Side-chain edits to a minibinder against Aeromonas 5-hydroxyisourate hydrolase

The target is 5-hydroxyisourate hydrolase from Aeromonas.

Target sequence: MTVLTTATLLLAAGVANAADKTDASLLATDPYQLSSHVLDTSMGKGASSVEVKLFKAADDKSETWTLVDTQKTDSNGRIKTFLPREKGNAADKLGKYKLTFATGAYYQAQKKETFYPNVSVEFSISDNTHYHVPITLTQYGYSTYRGN

Starting binder sequence: NNSDDEEDEKFYKLFRFMRDRMKELRGVLKDPKKADKAIKGFAPEFIKEAKKKLSKSSVRELMMASYHYMRRVYGAKVAEIFMKHLVEEYLKN

Here is the predicted structure of the unmutated complex.
Amino acid sequence: MTVLTTATLLLAAGVANAADKTDASLLATDPYQLSSHVLDTSMGKGASSVEVKLFKAADDKSETWTLVDTQKTDSNGRIKTFLPREKGNAADKLGKYKLTFATGAYYQAQKKETFYPNVSVEFSISDNTHYHVPITLTQYGYSTYRGN
Amino acid sequence: NNSDDEEDEKFYKLFRFMRDRMKELRGVLKDPKKADKAIKGFAPEFIKEAKKKLSKSSVRELMMASYHYMRRVYGAKVAEIFMKHLVEEYLKN
């Protein structure tokens, strides 16, 4: 079994559980549909005060991006409050999105070089479940994956 | 908000514990058979402590972050072995 297969199995277990919830239940228990986390793996800490912009494309084929929100990671490197859920509007949240992380500014504030002036992660939201889109970060590398 | 900060502190403490333990084992991790044995010995306590201290979703996030760290630092083969043992432990009662 490959490492990718094992990681995919763990992710699938989390996603399958969330898919059973109704829109009404989610509005009450999970008021924000999208979260992110920036983990500075060299320091083993959350990367705080990283500016993150959320964009939405007009459609799946569009290269035109509309800015939806701009937030900064908290002291633990998290943003928990992207895409607030709205009554009766779950379909409006579907589509192609991009998160852009201001990683250059983060390292510049520490007087450190980085290969990445920004990191962008493009992804799709295709149902009403919660999406968690983290990155792990060093000066010269990053990884991303769908979390729970 | 303060309870979230406390859980995040436990999350990062566990991540650093994993990272430091893998650094201690780095000479052994070069050989896949030795890596398998060493990681098999490590995974039970790591997952047990994670389940004790973190929510289910945070345990899974810790496992994914740890896997990507291992893949970056020690390569895909070692990361596959690492994640296999973590998943096996995670799926136990």

All structures are computed models of the target with the binder, and every binding outcome is a prediction drawn from them, not a measurement.

Trial 1 applies A79L to the starting binder, and computed binding goes down. Ala79, in helix 4, only grazes the target's Val3. Leucine may be too bulky here, but the variant yields no reliable complex in which to check.

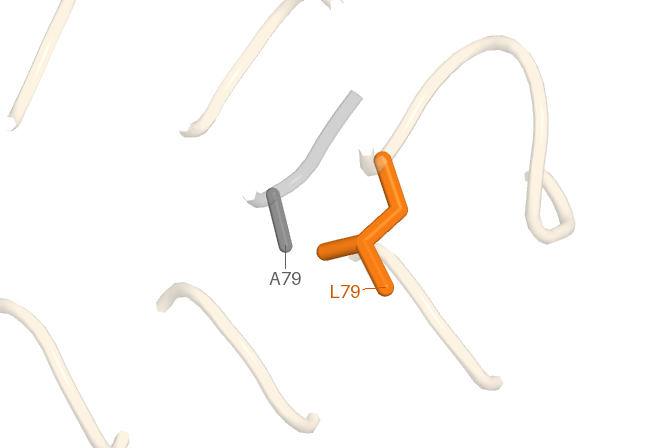
Close-up of A79L, with no target residue near enough to draw; close-ups show old side chains in gray, new ones in orange and target residues in blue. In every panel, a dashed line is a polar contact in that particular model; only those that persist from model to model count as bonds in the text.

Trial 2, E80S, leaves predicted binding about the same. Glu80 in helix 4 rests against the target's Thr2 and Val3, whereas the shorter serine makes no lasting contact. That packing appears dispensable, and the starting design remains the running best.

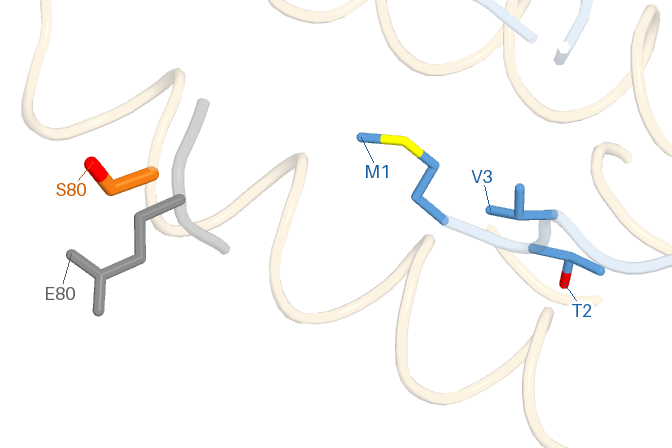
E80S beside target residues Met1, Thr2 and Val3.

With Y12N in trial 3, the binder is predicted to bind more tightly. Tyr12 in helix 1 lies against the target's His37, Leu39, Lys45, Gly46 and Asn76, hydrogen bonding to His37 and nearby backbone. Asn12 touches only Lys45, while the binder's Asp8 gains a salt bridge to the target's Lys80. The contacts do not readily explain the gain, though a smaller residue may let the helix settle better. Y12N is carried forward.

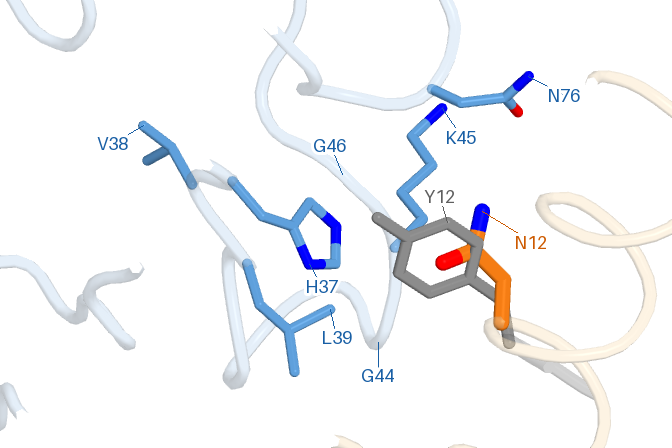
Y12N with target residues including His37, Leu39, Lys45 and Asn76.

Trial 4 introduces R19Y+R60W, and the modelled interaction gets weaker. Arg19 in helix 1 hydrogen bonds to the target backbone at Thr41 and Ser42; tyrosine keeps the Ser42 bond and adds packing along that loop. In helix 3, Arg60 lies against the target's Leu10 and Gly14, but tryptophan finds no stable partner. Either lost arginine could account for the decline.

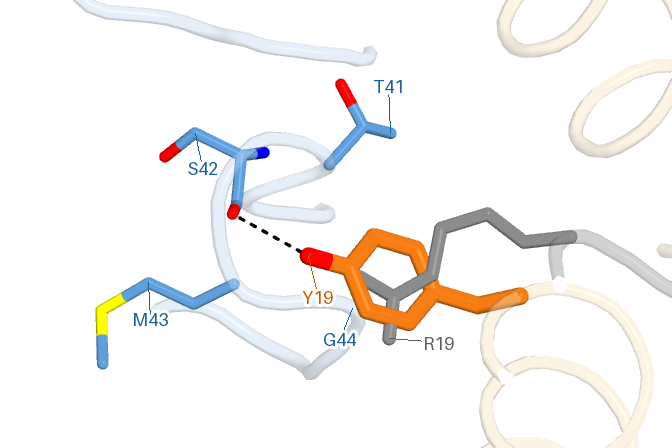
R19Y beside the target segment from Thr41 to Gly44.

In trial 5, F15E+A65L, computed binding goes down sharply. Phe15 in helix 1 covers the target's Leu39, Thr41 and Gly44, and Ala65 in helix 3 just reaches Leu39, Thr136 and Tyr145. The variant cannot be placed with confidence. Swapping a well-packed ring for a charge is plausibly costly, and leucine may crowd its site, but the effects are not separated.

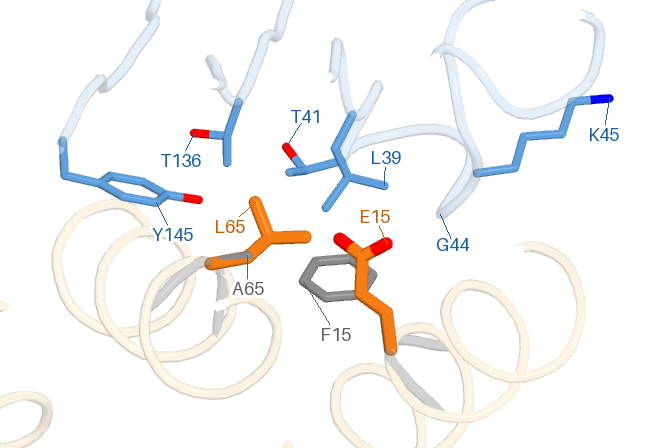
F15E+A65L laid onto the earlier design's pose, near target residues Leu39, Thr41, Thr136 and Tyr145.

Trial 6 makes M63K, with essentially no change in predicted binding. Met63 in helix 3 touches the target's Leu10, and lysine gives up this hydrophobic contact. Other binder residues also meet Leu10, which may explain the tolerance. The edit is not kept.

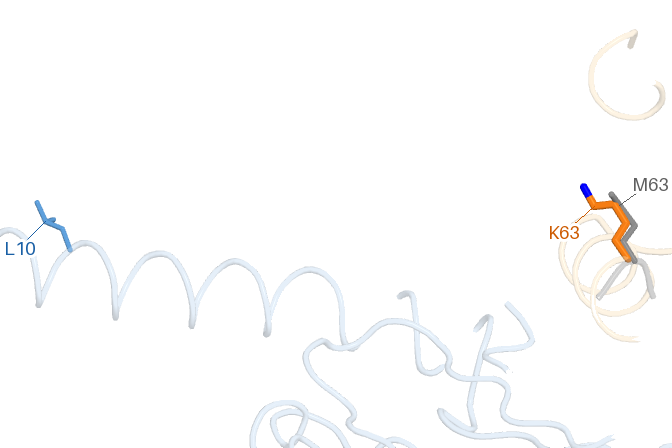
M63K next to the target's Leu10.

After N12Y+L29F in trial 7, the binder is predicted to bind more weakly. The restored tyrosine again hydrogen bonds to the target's His37 and packs across Leu39, Lys45 and Gly46, while the binder's Asp8 loses its salt bridge to Lys80. Position 29 stays off the interface with either residue. The result agrees with trial 3, although Phe29 could also affect the binder's own fold.

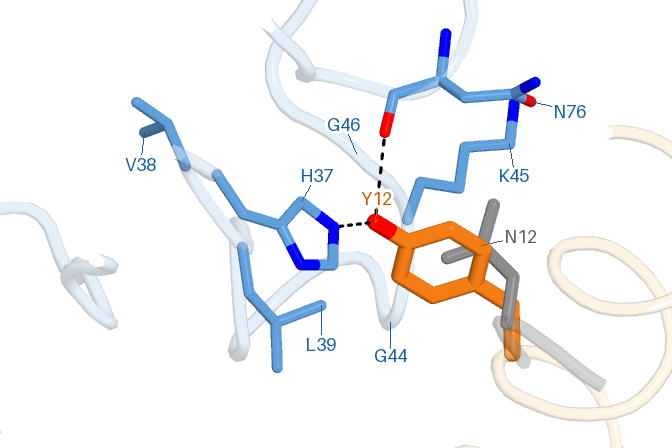
N12Y among target residues including His37, Leu39, Lys45 and Gly46.

Trial 8 pairs R60E+R72M, and the modelled interaction gets much weaker. Both arginines sit in helix 3, with Arg60 against the target's Leu10 and Gly14 and Arg72 hydrogen bonding to Thr41, Thr136 and Ser143. Glutamate reverses one charge, and methionine cannot donate those bonds. No dependable pose emerges to show which change matters more.

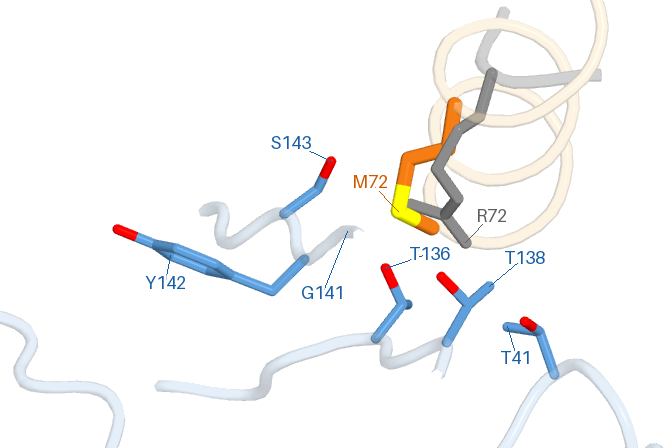
R72M near target residues including Thr41, Thr136 and Ser143.

Trial 9 brings in V59T+A65D, and computed binding goes up. Position 59 in helix 3 has no lasting target contact before or after. Where Ala65 scarcely reached, Asp65 packs against the target's Leu39, Thr136 and Tyr145 and hydrogen bonds to Tyr145. The backbone of the binder's Glu61 also bonds to Tyr145, and Met64 gains the target's Leu11. A short acceptor seems to suit this site, though the aspartate is not tested alone. Both edits join the running best.

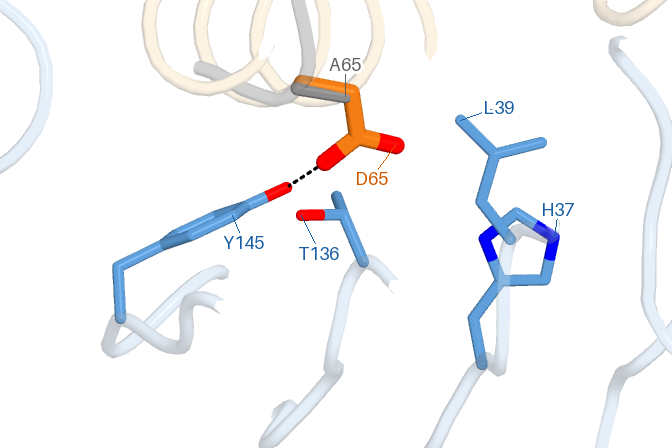
A65D with target residues His37, Leu39, Thr136 and Tyr145.

For D8N+R19N, in trial 10, predicted binding goes down steeply. The binder's Asp8 forms a salt bridge with the target's Arg78, and Arg19 reaches the backbone of Thr41 and Ser42. Asparagine lacks the charge of the former and the length of the latter. Either could matter, and the variant has no trustworthy model to distinguish them.

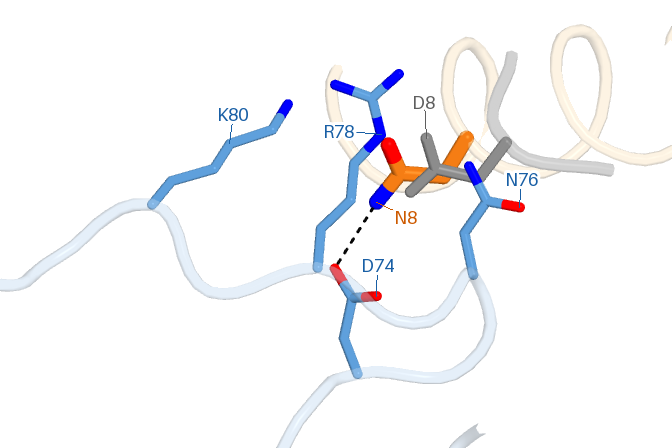
D8N near target residues Asp74, Asn76, Arg78 and Lys80.

In trial 11, R60E+D65A is computed to be strongly unfavorable. Glu60 retains arginine's hydrogen bond to the target's Asn148 but loses the packing against Leu10 and Gly14. Ala65 withdraws from Leu39, Thr136 and Tyr145, and the neighboring contacts gained in trial 9 disappear. This fits a useful role for Asp65, but R60E also appeared in the large drop of trial 8 and may contribute.

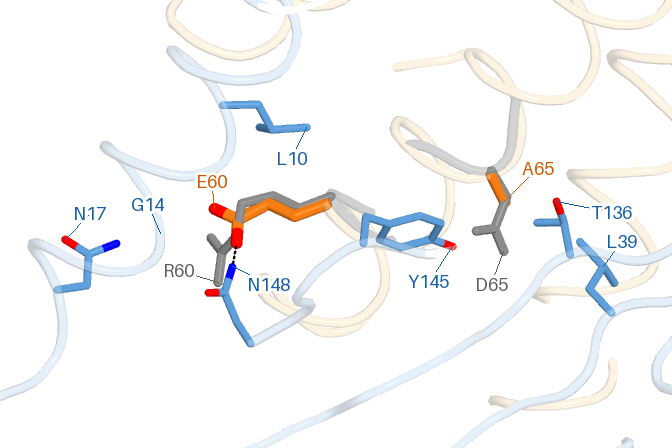
R60E+D65A with target residues including Leu10, Gly14, Tyr145 and Asn148.

Trial 12 makes D4N+S58F, and the modelled interaction gets stronger. In helix 1, Asn4 gives up aspartate's salt bridge and only brushes the target's Lys80. In helix 3, Phe58 packs against the target's Arg78, where serine had no lasting contact. Aromatic rings pair well with arginine, making this a plausible but unisolated source of the gain. Both edits are carried forward.

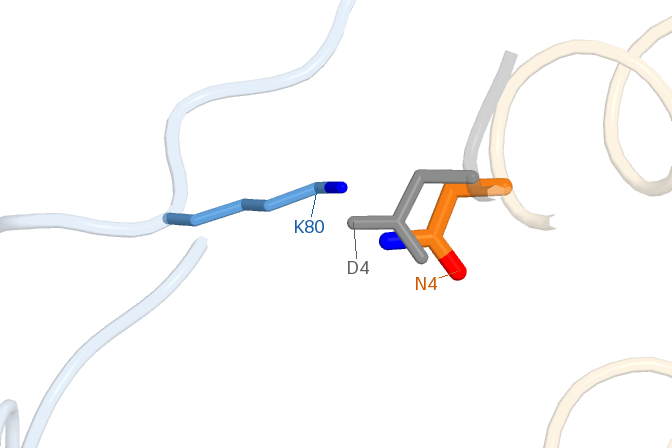
D4N beside the target's Lys80.

With N12Y+R19Y in trial 13, the binder is predicted to bind far more weakly. Tyr12 trades the target's Lys45 for Leu39, Gly46 and Asn76. Tyr19 lies along Met43 and Gly44 but lacks arginine's bond to the Thr41 backbone. The binder's Phe11 and Arg16 also lose packing, suggesting that the added rings disturb how helix 1 sits.

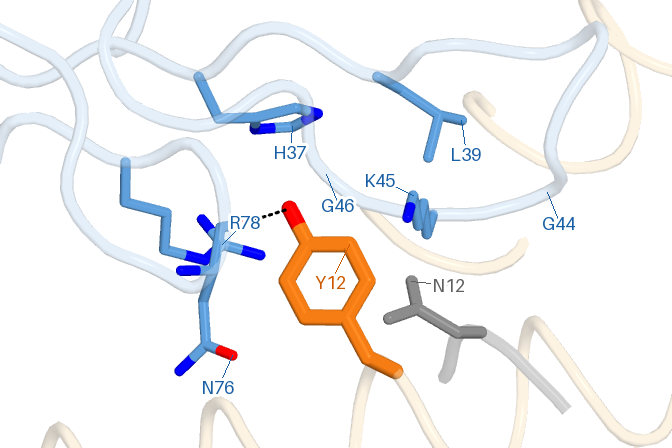
N12Y with target residues including Leu39, Lys45, Gly46 and Asn76.

Trial 14, F15W+E80L, sends computed binding far down, and the variant has no credible placement. Before the edits, Phe15 covers the target's Leu39, Thr41 and Gly44, and Glu80 touches Val3. Since position 80 tolerated serine, an oversized ring at 15 is the likelier cause, although Leu80 is not excluded.

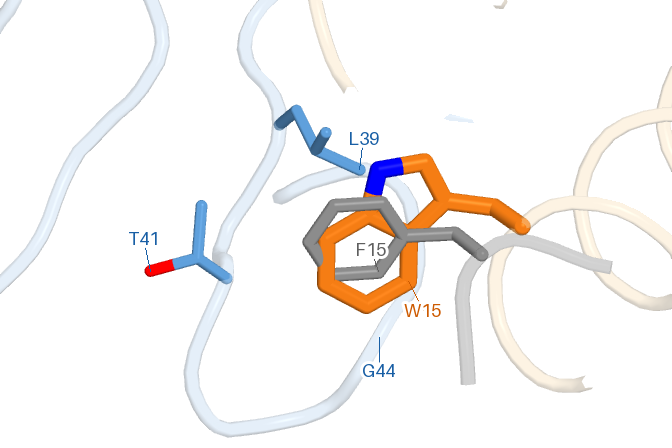
F15W against target residues Leu39, Thr41 and Gly44.

In trial 15, D8R+E61M makes the modelled interaction much weaker. The binder's Asp8 and Glu61 both form salt bridges with the target's Arg78, and they hydrogen bond to Asn76 and His37, respectively. The edits remove both negative charges and put a positive one near Arg78. Lost charge complementarity is a reasonable inference, though the new pose is too uncertain to inspect.

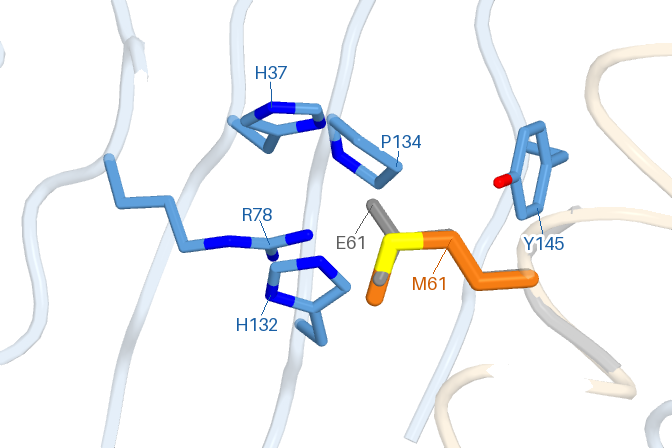
E61M laid onto the earlier design's pose, near target residues including His37, Arg78 and His132.

Trial 16 tries A79G, and predicted binding holds about level. Neither residue makes sustained contact with the target. Alongside trial 1, this suggests that position 79 accommodates small residues better than leucine. Alanine stays.

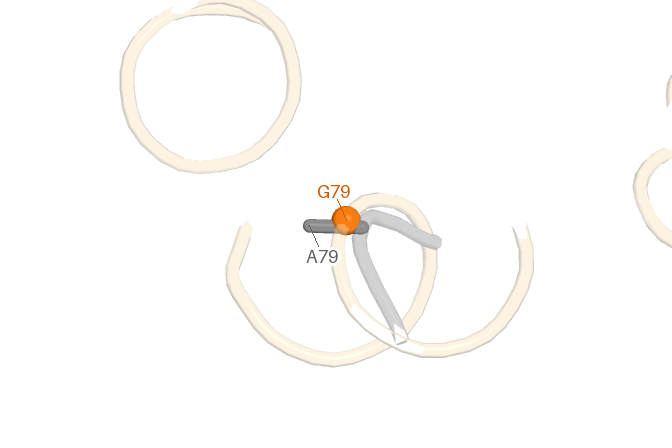
A79G, with no target residue near enough to draw.

In trial 17, R72M leaves computed binding roughly unchanged. Arg72 by now touches only the target's Gly141, while methionine also packs against Thr136, Thr138 and Tyr142. The pose shifts, and the binder's Phe11 loses the target's Leu39 as Arg60 and Met63 lose Leu10, perhaps offsetting the new packing. This tolerance points toward R60E in trial 8, although Arg72 had different contacts then. The edit is not kept.

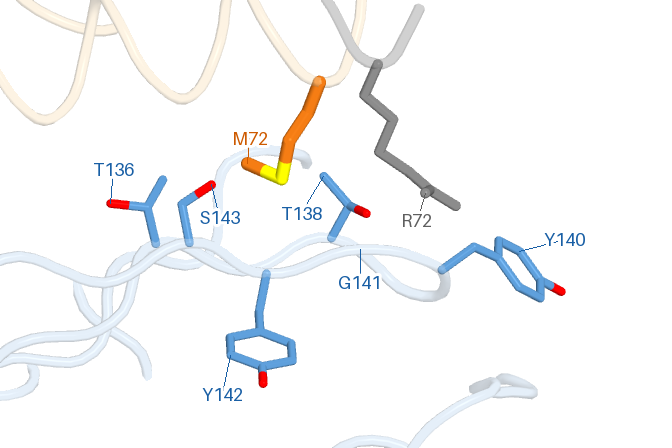
R72M with target residues including Thr136, Thr138, Gly141 and Tyr142.

The best design overall comes from trial 12 and carries D4N+Y12N+S58F+V59T+A65D. It is predicted to bind far more tightly than the starting binder, with a confidently modelled interface.

Final binder sequence: NNSNDEEDEKFNKLFRFMRDRMKELRGVLKDPKKADKAIKGFAPEFIKEAKKKLSKSFTRELMMDSYHYMRRVYGAKVAEIFMKHLVEEYLKN

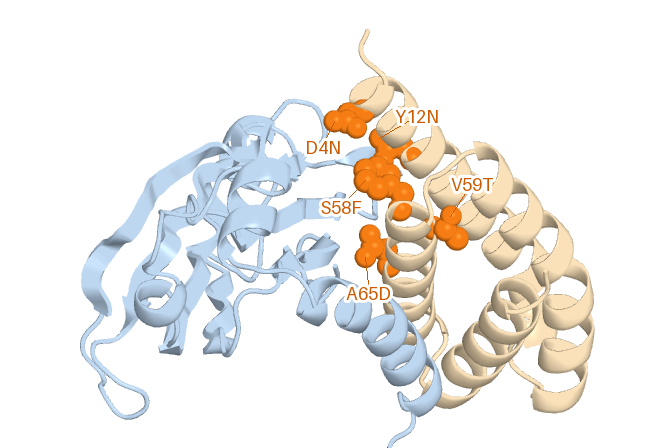
The final complex, with the target in pale blue, the binder in pale orange and side chains that differ from the start as orange spheres.

The predictions favor an interface carried by binder helices 1 and 3, although much of the evidence comes from paired edits. At the target's Arg78, they favor acidic residues at binder positions 8 and 61, with phenylalanine at 58 alongside. Near the target's Leu39 and Tyr145, they favor phenylalanine at 15 and a short hydrogen-bond acceptor, aspartate, at 65, with Met64 adding hydrophobic packing. Arginine suits position 19, reaching the target backbone at Thr41 and Ser42, and position 60, lying against Leu10. Position 12 does better with asparagine than with tyrosine, despite touching less of the target.

Binder positions 63, 72 and 80 each tolerate the replacement tested alone. The predictions argue against leucine at 79, against tyrosine at 12 and, less certainly, against tyrosine at 19, charge or extra bulk at 15, glutamate at 60 and removing the acids that face the target's Arg78.